Researcher: The target is a NEW3 domain-containing protein, annotated as an alpha-galactosidase, from a candidate division WOR-3 bacterium, and we may have just one domain of it. The site is mostly strands and their connecting loops, and the binder is a 66-residue minibinder.

Target: MKKFLLFLPIFLFAQLEFYPLSDTIGNIPVDSFVLFKFYLRNTSPINQVYEIKALPYSAPNNWSGILCVKNRCVEIPVPLYDTLRANEFDTTIHLTIYPNNQSGEGIYCLKVKSLNDTTIRDSQFVYIFTTGIKEDNSLVIKKAQKEKRFISIIGSFIFLPKRKGVYFQKGKIVLYY

Starting binder: EAVMDVTFVDGSTLEIFIREDGDSLRVSARLTDPNGDSERYDFDDDKLPARVRRAILAALNTVILQ

The two are predicted to dock like this:
Amino acid sequence: MKKFLLFLPIFLFAQLEFYPLSDTIGNIPVDSFVLFKFYLRNTSPINQVYEIKALPYSAPNNWSGILCVKNRCVEIPVPLYDTLRANEFDTTIHLTIYPNNQSGEGIYCLKVKSLNDTTIRDSQFVYIFTTGIKEDNSLVIKKAQKEKRFISIIGSFIFLPKRKGVYFQKGKIVLYY
Amino acid sequence: EAVMDVTFVDGSTLEIFIREDGDSLRVSARLTDPNGDSERYDFDDDKLPARVRRAILAALNTVILQ
């Protein structure tokens, strides 16, 4: 009996779950973006404050990224902090990468670390490839002329928006202006 | 009242405001530089910087596509 009780505390030492909710490989045009989603759960018996930070490991010079957790966002590599109670999870963690019209390939690391116990940590890698070189001569006109179909925020089908605003197009949120 | 915020590497902050307007969201933002000087943008502002537009879109994905 007592040997089995000693094993239970050792088994409970797994203290977070951190994994992607999306594909970790993006293949996009240079004028687009890719969004990666993640799951974080505090599997420890106590409240934890996690530092969440994304870093380029290898990327073209002017690629940029935005990390969001709940209602807060930062330009990477600025960190964010996520406070989770025991067994609480967070599915709002998003990393968005922008090639900014510069072709190439990128690798980013999203790191999670407990501030309460820095041995509790994990990381995930994402990979981005670009599909061509953008021509900038008519970007504004191409954006308006290339937009074929939109979906309103309430789910209504729209071929071309009548008003400026936020819409869905091909599973992405877009600003139509 | 801001719905979301964004912090840039230079210490600038962006406050994002959202309300429904018919079949879409009306989005506006206030960018404050590290010195405390602010500028406000509506989503239809021709002067909307690309950096701000990208940050707004990234932030909206967290709220709308949950």
């Amino acid at each position: 009996m007592k040997k089995f009780l000693l094993f239970l505390p050792i088994f409970l030492f797994a203290q977070l779950e951190f994994y992607p909710l999306s594909d970790t490989i993006g293949n996009i045009p240079v004028d687009s973006f890719v969004l990666f989603k993640f799951y974080l759960r505090n599997t420890s018996p106590i409240n934890q404050v996690y530092e969440i930070k994304a870093l380029p490991y290898s990327a073209p010079n002017n690629w940029s990224g935005i990390l969001c957790v709940k209602n807060r966002c930062v330009e990477i590599p600025v960190p964010l902090y996520d406070t989770l109670r025991a067994n609480e999870f967070d599915t709002t963690i998003h990393l968005t990468i922008y090639p900014n019209n510069q072709s190439g390939e990128g690798i980013y690391c999203l790191k999670v670390k407990s501030l309460n116990d820095t041995t509790i940590r994990d990381s995930q890698f994402v990979y981005i490839f670009t599909t061509g070189i953008k021509e900038d001569n008519s970007l504004v006109i191409k954006k308006a002329q290339k937009e074929k179909r939109f979906i309103s925020i309430i789910g209504s089908f729209i071929f071309l928006p009548k008003r400026k605003g936020v819409y869905f197009q091909k599973g992405k949120i877009v600003l139509y202006y | 009242e801001a719905v979301m915020d964004v912090t840039f590497v230079d210490g600038s902050t962006l406050e994002i405001f959202i309300r429904e307007d018919g079949d879409s969201l009306r989005v506006s933002a206030r960018l404050t530089d590290p010195n405390g000087d602010s500028e406000r943008y509506d989503f239809d502002d021709d002067k909307l910087p690309a950096r701000v537009r990208r940050a707004i879109l990234a932030a909206l994905n967290t709220v709308i596509l949950q």

How do they fit together?

Modeller: Every structure and outcome here is computed, not measured. The binder's first strand pairs backbone to backbone with target N71, C73 and E75. Its helix lies against target L35, I66, Y98, F168 and I173, while binder D21 forms a salt bridge with target R163.

Researcher: What does V6->I/D21->N/L65->A do?

Modeller: Predicted affinity is much lower, and the mutant has no reliable pose. Binder V6 rests on target C73, and L65 only grazes target K37. Asparagine at 21 lacks the charge for the R163 salt bridge, which may matter, but the three replacements cannot be separated.

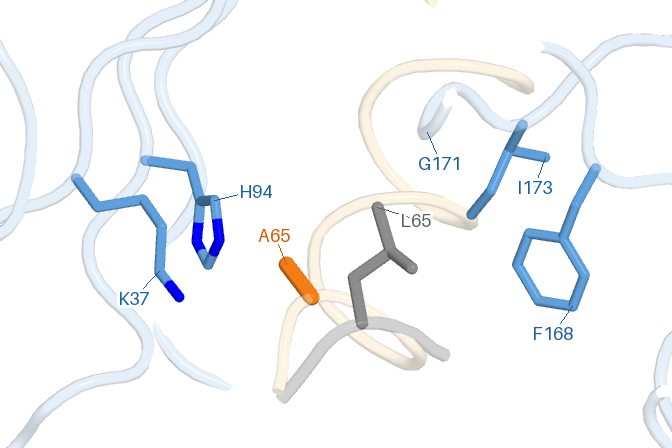
L65->A, laid onto the earlier pose near target K37, H94 and F168, with the old side chain gray, the new one orange and target residues blue. Throughout, dashed lines are the polar contacts of just the one model drawn; a bond that most other predictions lack is treated as absent in the text.

Researcher: And S24->G, in the third strand?

Modeller: Predicted affinity is higher, making this the running best. Serine touches target Y167, whereas glycine has no lasting contact. The pose shifts, and binder F43 and D44 leave target K164. Glycine's flexibility may let the binder settle differently, but the contacts alone do not explain the gain.

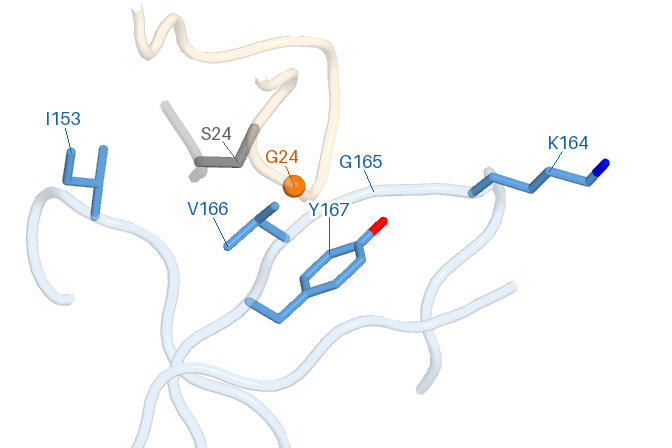
S24->G beside target V166 and Y167.

Researcher: With that glycine kept, what about V6->A/L25->F/A58->Q?

Modeller: This gives much lower predicted affinity and no dependable pose. Alanine offers target C73 less surface than V6 does. The other replacements add bulk where binder L25 meets target V166 and the helix's A58 meets target I66. Crowding is plausible, though no single replacement can be blamed.

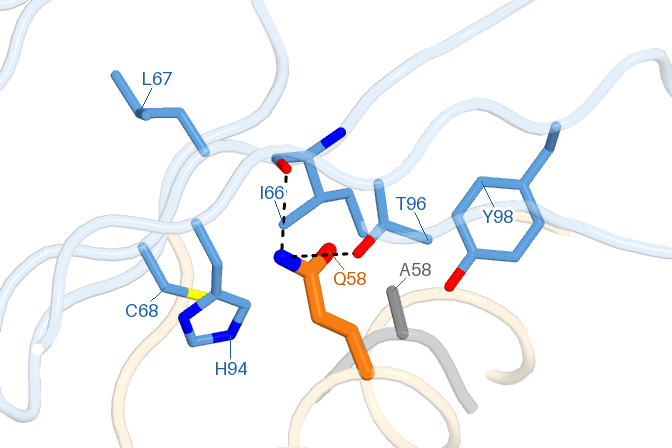
A58->Q among target I66, H94, T96 and Y98.

Researcher: What happens with M4->F in the first strand?

Modeller: Predicted affinity is higher, so F4 joins G24 in the running best. Both side chains lie against target N71, but the pose moves. Binder V3 gains a backbone hydrogen bond to N71, F43 reaches target V166, and R54 hydrogen bonds to target S64. Binder R51 loses its salt bridge with target E75, and T62 leaves target C68. The rigid ring may seat the end of the strand better.

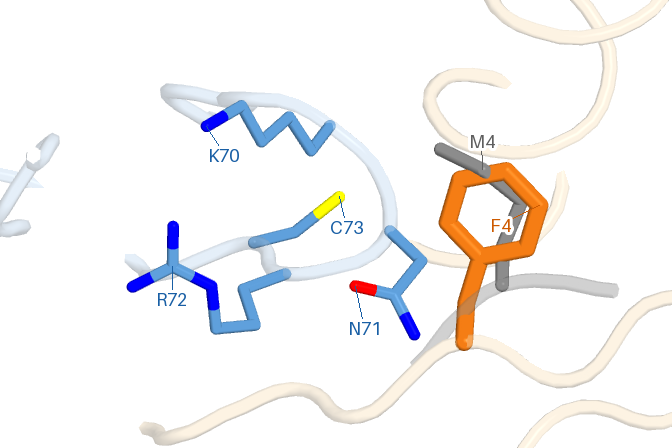
M4->F next to target K70, N71 and R72.

Researcher: How does E20->D/G24->P/L60->E compare?

Modeller: Its predicted affinity is lower. Binder E20 touches target I153 and L60 covers target V166 and I173, but none of the new residues holds a contact. The pose shifts, breaking the D21 salt bridge and the backbone bond between binder L25 and target V166. Proline pairs poorly in strands and glutamate suits a nonpolar patch badly, so either could contribute.

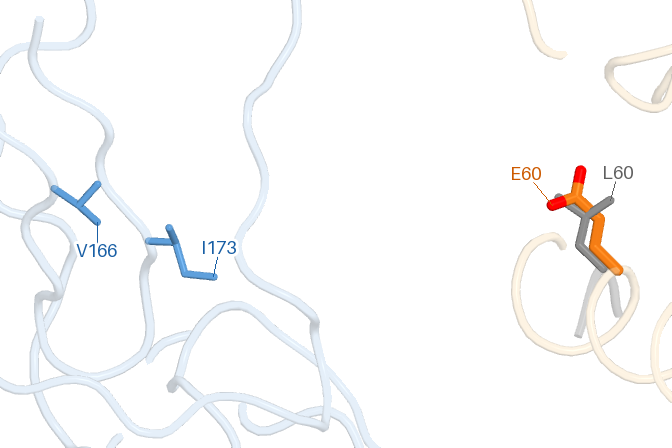
L60->E facing target V166 and I173.

Researcher: What about F4->W?

Modeller: Predicted affinity is far lower. Tryptophan still lies against target N71, yet binder L25 loses its backbone bond to target V166, and L60 leaves target I173. The larger ring may disturb how the whole binder sits, although the local contact shows no cause.

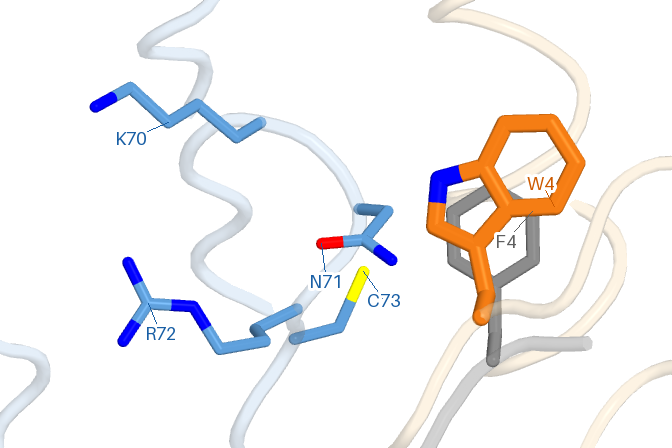
F4->W by target N71, R72 and C73.

Researcher: And V6->W/T7->R/V9->Y?

Modeller: The mutant has much lower predicted affinity and no trustworthy pose. In the running best, binder V6 touches target C73, T7 pairs with the backbone of C73 and E75, and V9 hydrogen bonds to E75. Valine and threonine favor strand geometry, and swapping them for large side chains may upset that pairing.

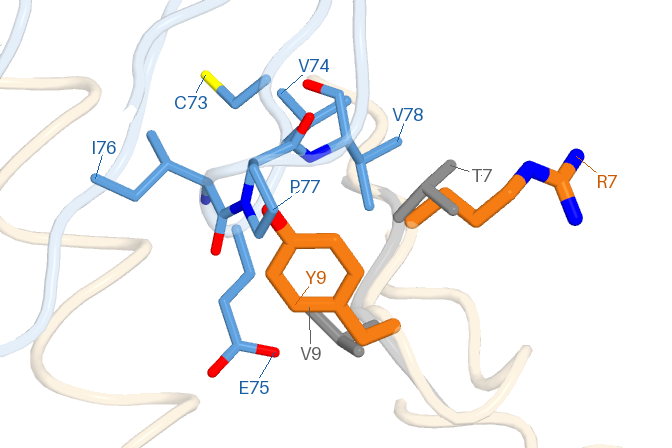
T7->R/V9->Y, laid onto the earlier pose along target C73, E75 and V78.

Researcher: What does L57->P do in the helix?

Modeller: It leaves predicted affinity much lower. Leucine only brushes target Y98, L139 and I173. Proline touches target F33, but binder F43 loses target V166 and L65 loses target L35. Proline cannot donate a backbone hydrogen bond, so it probably distorts the helix.

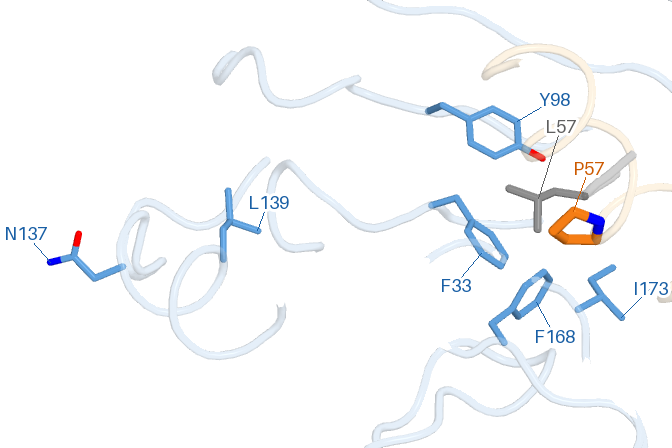
L57->P near target F33, Y98 and I173.

Researcher: How about V6->L/L57->V/L65->A?

Modeller: Here predicted affinity is lower. Binder L6 adds target I66 and V74 to the C73 contact, and V57 reaches target F33, while A65 gives up target L35 and just skims K37. Losing that nonpolar contact, or valine's poor fit to a helix, may outweigh the additions.

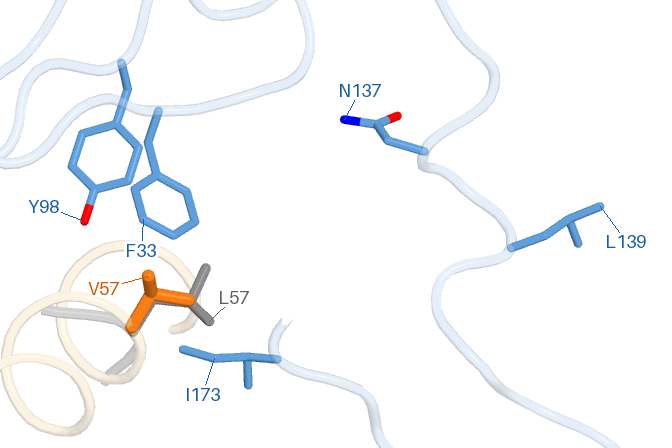
L57->V near target F33, Y98 and L139.

Researcher: And V9->H/I64->F/L65->E?

Modeller: Predicted affinity comes out much lower. Binder H9 keeps valine's contacts with target E75. F64 adds target I153 and V166 to F168 and I173, and E65 trades target L35 for a salt bridge with K37. Binder D23 also gains a backbone bond to I153. These gains do not explain the drop, though exposed salt bridges often repay less than nonpolar packing.

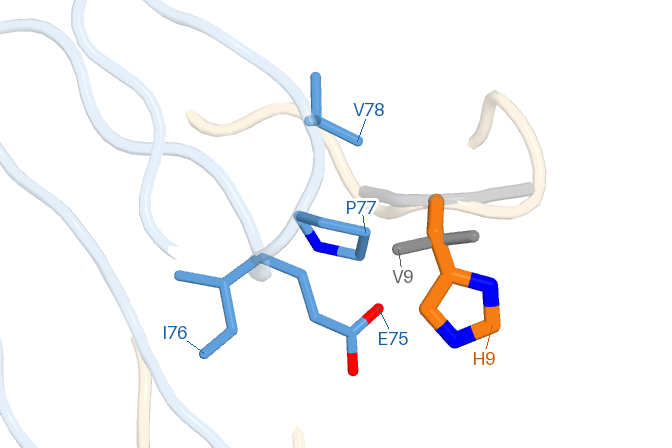
V9->H beside target E75, P77 and V78.

Researcher: What comes of D5->A/V6->I/L25->V?

Modeller: Much lower predicted affinity, without a credible pose. Binder D5 pairs with target N71 and C73, V6 rests on C73, and L25 touches target I153 and bonds to V166. Alanine and valine could in principle keep those backbone bonds, so the cause is unclear.

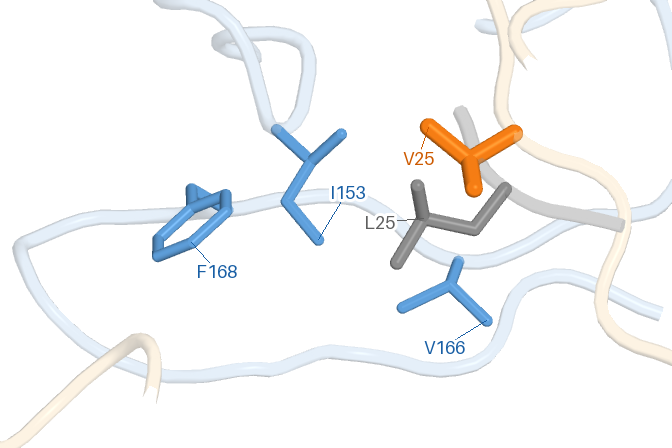
L25->V near target I153, V166 and F168.

Researcher: What about L25->E by itself?

Modeller: Predicted affinity is lower. Glutamate still touches target I153, but the backbone bond to V166 goes, while binder D44 picks up target K164 and I64 picks up I153. A charge is probably costly among these nonpolar side chains.

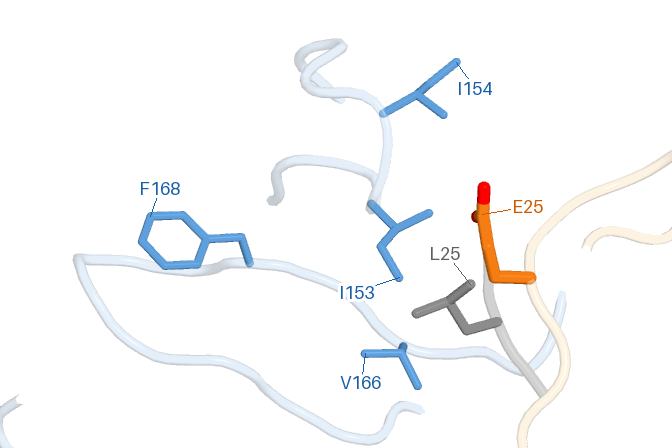
L25->E among target I153, I154, V166 and F168.

Researcher: And F4->L?

Modeller: Predicted affinity is about the same, and the running best keeps F4. Leucine also lies against target N71. In a shifted pose, the binder's V3 and L25 backbone bonds go, but R51 regains target E75, D5 touches target R72 and L65 touches target H94. These exchanges may cancel, and an aromatic ring seems unnecessary here.

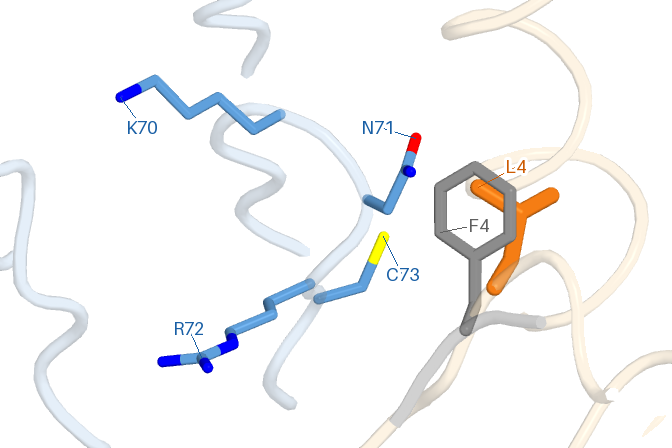
F4->L alongside target K70, N71 and R72.

Researcher: How does V6->I/G24->S/I64->A fare?

Modeller: Predicted affinity is far lower, with no reliable pose. Serine reverses the earlier favorable replacement near target Y167, and alanine removes most of the side chain covering target F168 and I173. Every mutant with isoleucine in place of V6, beside target C73, has lacked a pose, but always with other replacements present.

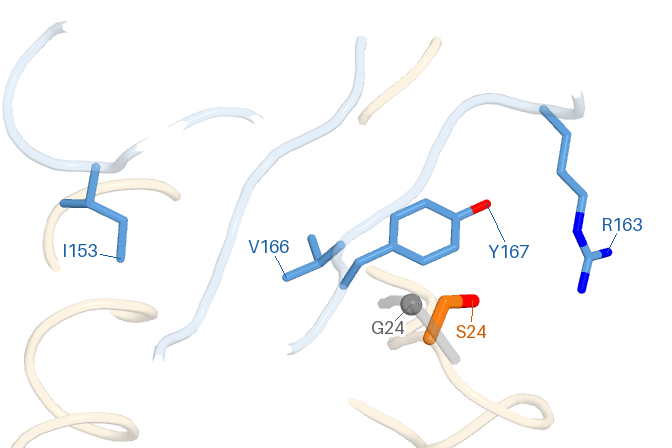
G24->S near target R163, V166 and Y167.

Researcher: What about F4->H/E20->R/T62->S?

Modeller: This mutant's predicted affinity is much lower. Binder H4 still meets target N71, and R20 still meets target I153. Serine loses threonine's hydrogen bond to target H94, and binder L60 leaves target I173. A more polar residue at 4 or the charge reversal at 20 could be responsible, but neither is isolated.

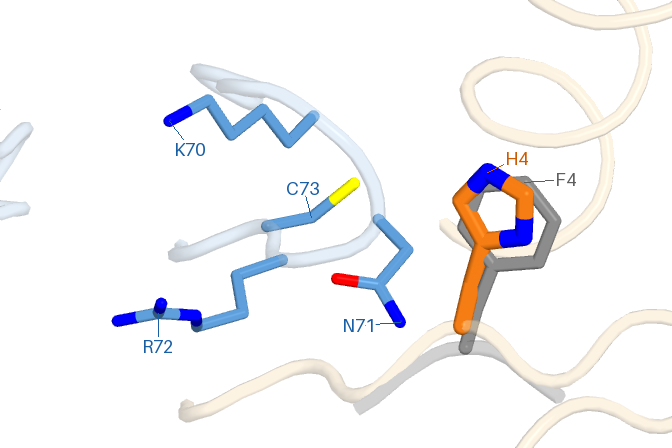
F4->H against target N71, with K70 and R72 nearby.

Researcher: And R53->W/N61->L/T62->S, all in the helix?

Modeller: Predicted affinity is higher, and this becomes the running best. Binder R53 has no lasting contact, whereas tryptophan lies on target L175. Leucine at 61 keeps asparagine's contact with target L35 and adds F33, which binder L57 now reaches too. S62 only grazes target K70 and H94. The added nonpolar packing plausibly outweighs the loss of the T62 and L25 hydrogen bonds and of L60's contact with target I173, though no replacement can take individual credit.

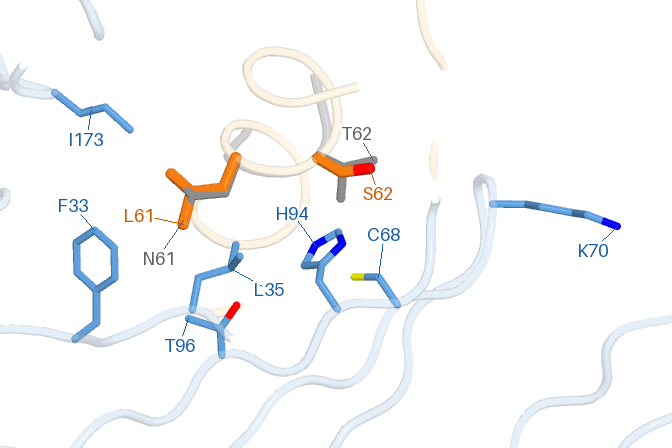
N61->L/T62->S near target F33, L35, K70 and H94.

Researcher: Which design is best overall?

Modeller: That one, carrying M4->F/S24->G/R53->W/N61->L/T62->S. Its predicted affinity is much higher than the starting binder's, and its interface is modelled with confidence.

Final binder: EAVFDVTFVDGSTLEIFIREDGDGLRVSARLTDPNGDSERYDFDDDKLPARVWRAILAALLSVILQ

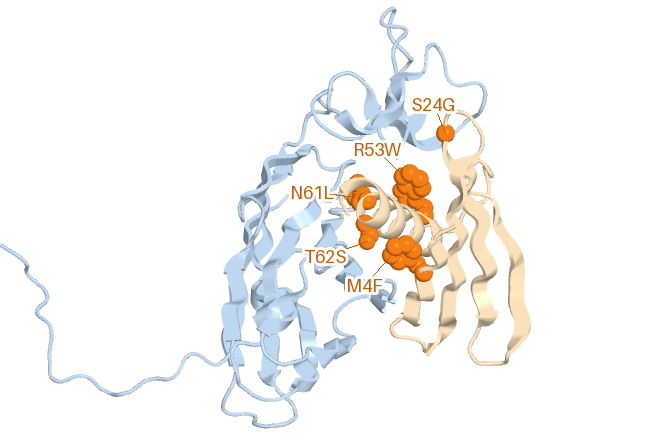
The whole final complex, with the target pale blue, the binder pale orange and side chains that differ from the start as orange spheres.

Researcher: So what does this target want from a binder?

Modeller: The predictions favor a strand, binder V3 through V9, bonded along target N71, C73 and E75. Position 4 suits phenylalanine or leucine over methionine, and tryptophan is best avoided. Valine is the safest choice at 6, although it is never replaced alone.

They also favor an unbroken helix with a nonpolar face: W53 on target L175, L57 and L61 on F33, L61 and L65 on L35, a small A58 on I66, L60 on V166, and I64 on I153 and F168. Binder R54 adds hydrogen bonds to target S64, Y98 and N100, and D21 pairs with target R163. In the third strand, glycine is preferred at 24 and leucine at 25.

The things to avoid are proline at 57, glutamate at 25 and, less certainly, charges at 60 or 65 and bulky residues at 6, 7 and 9. Extra contacts alone do not ensure higher predicted affinity.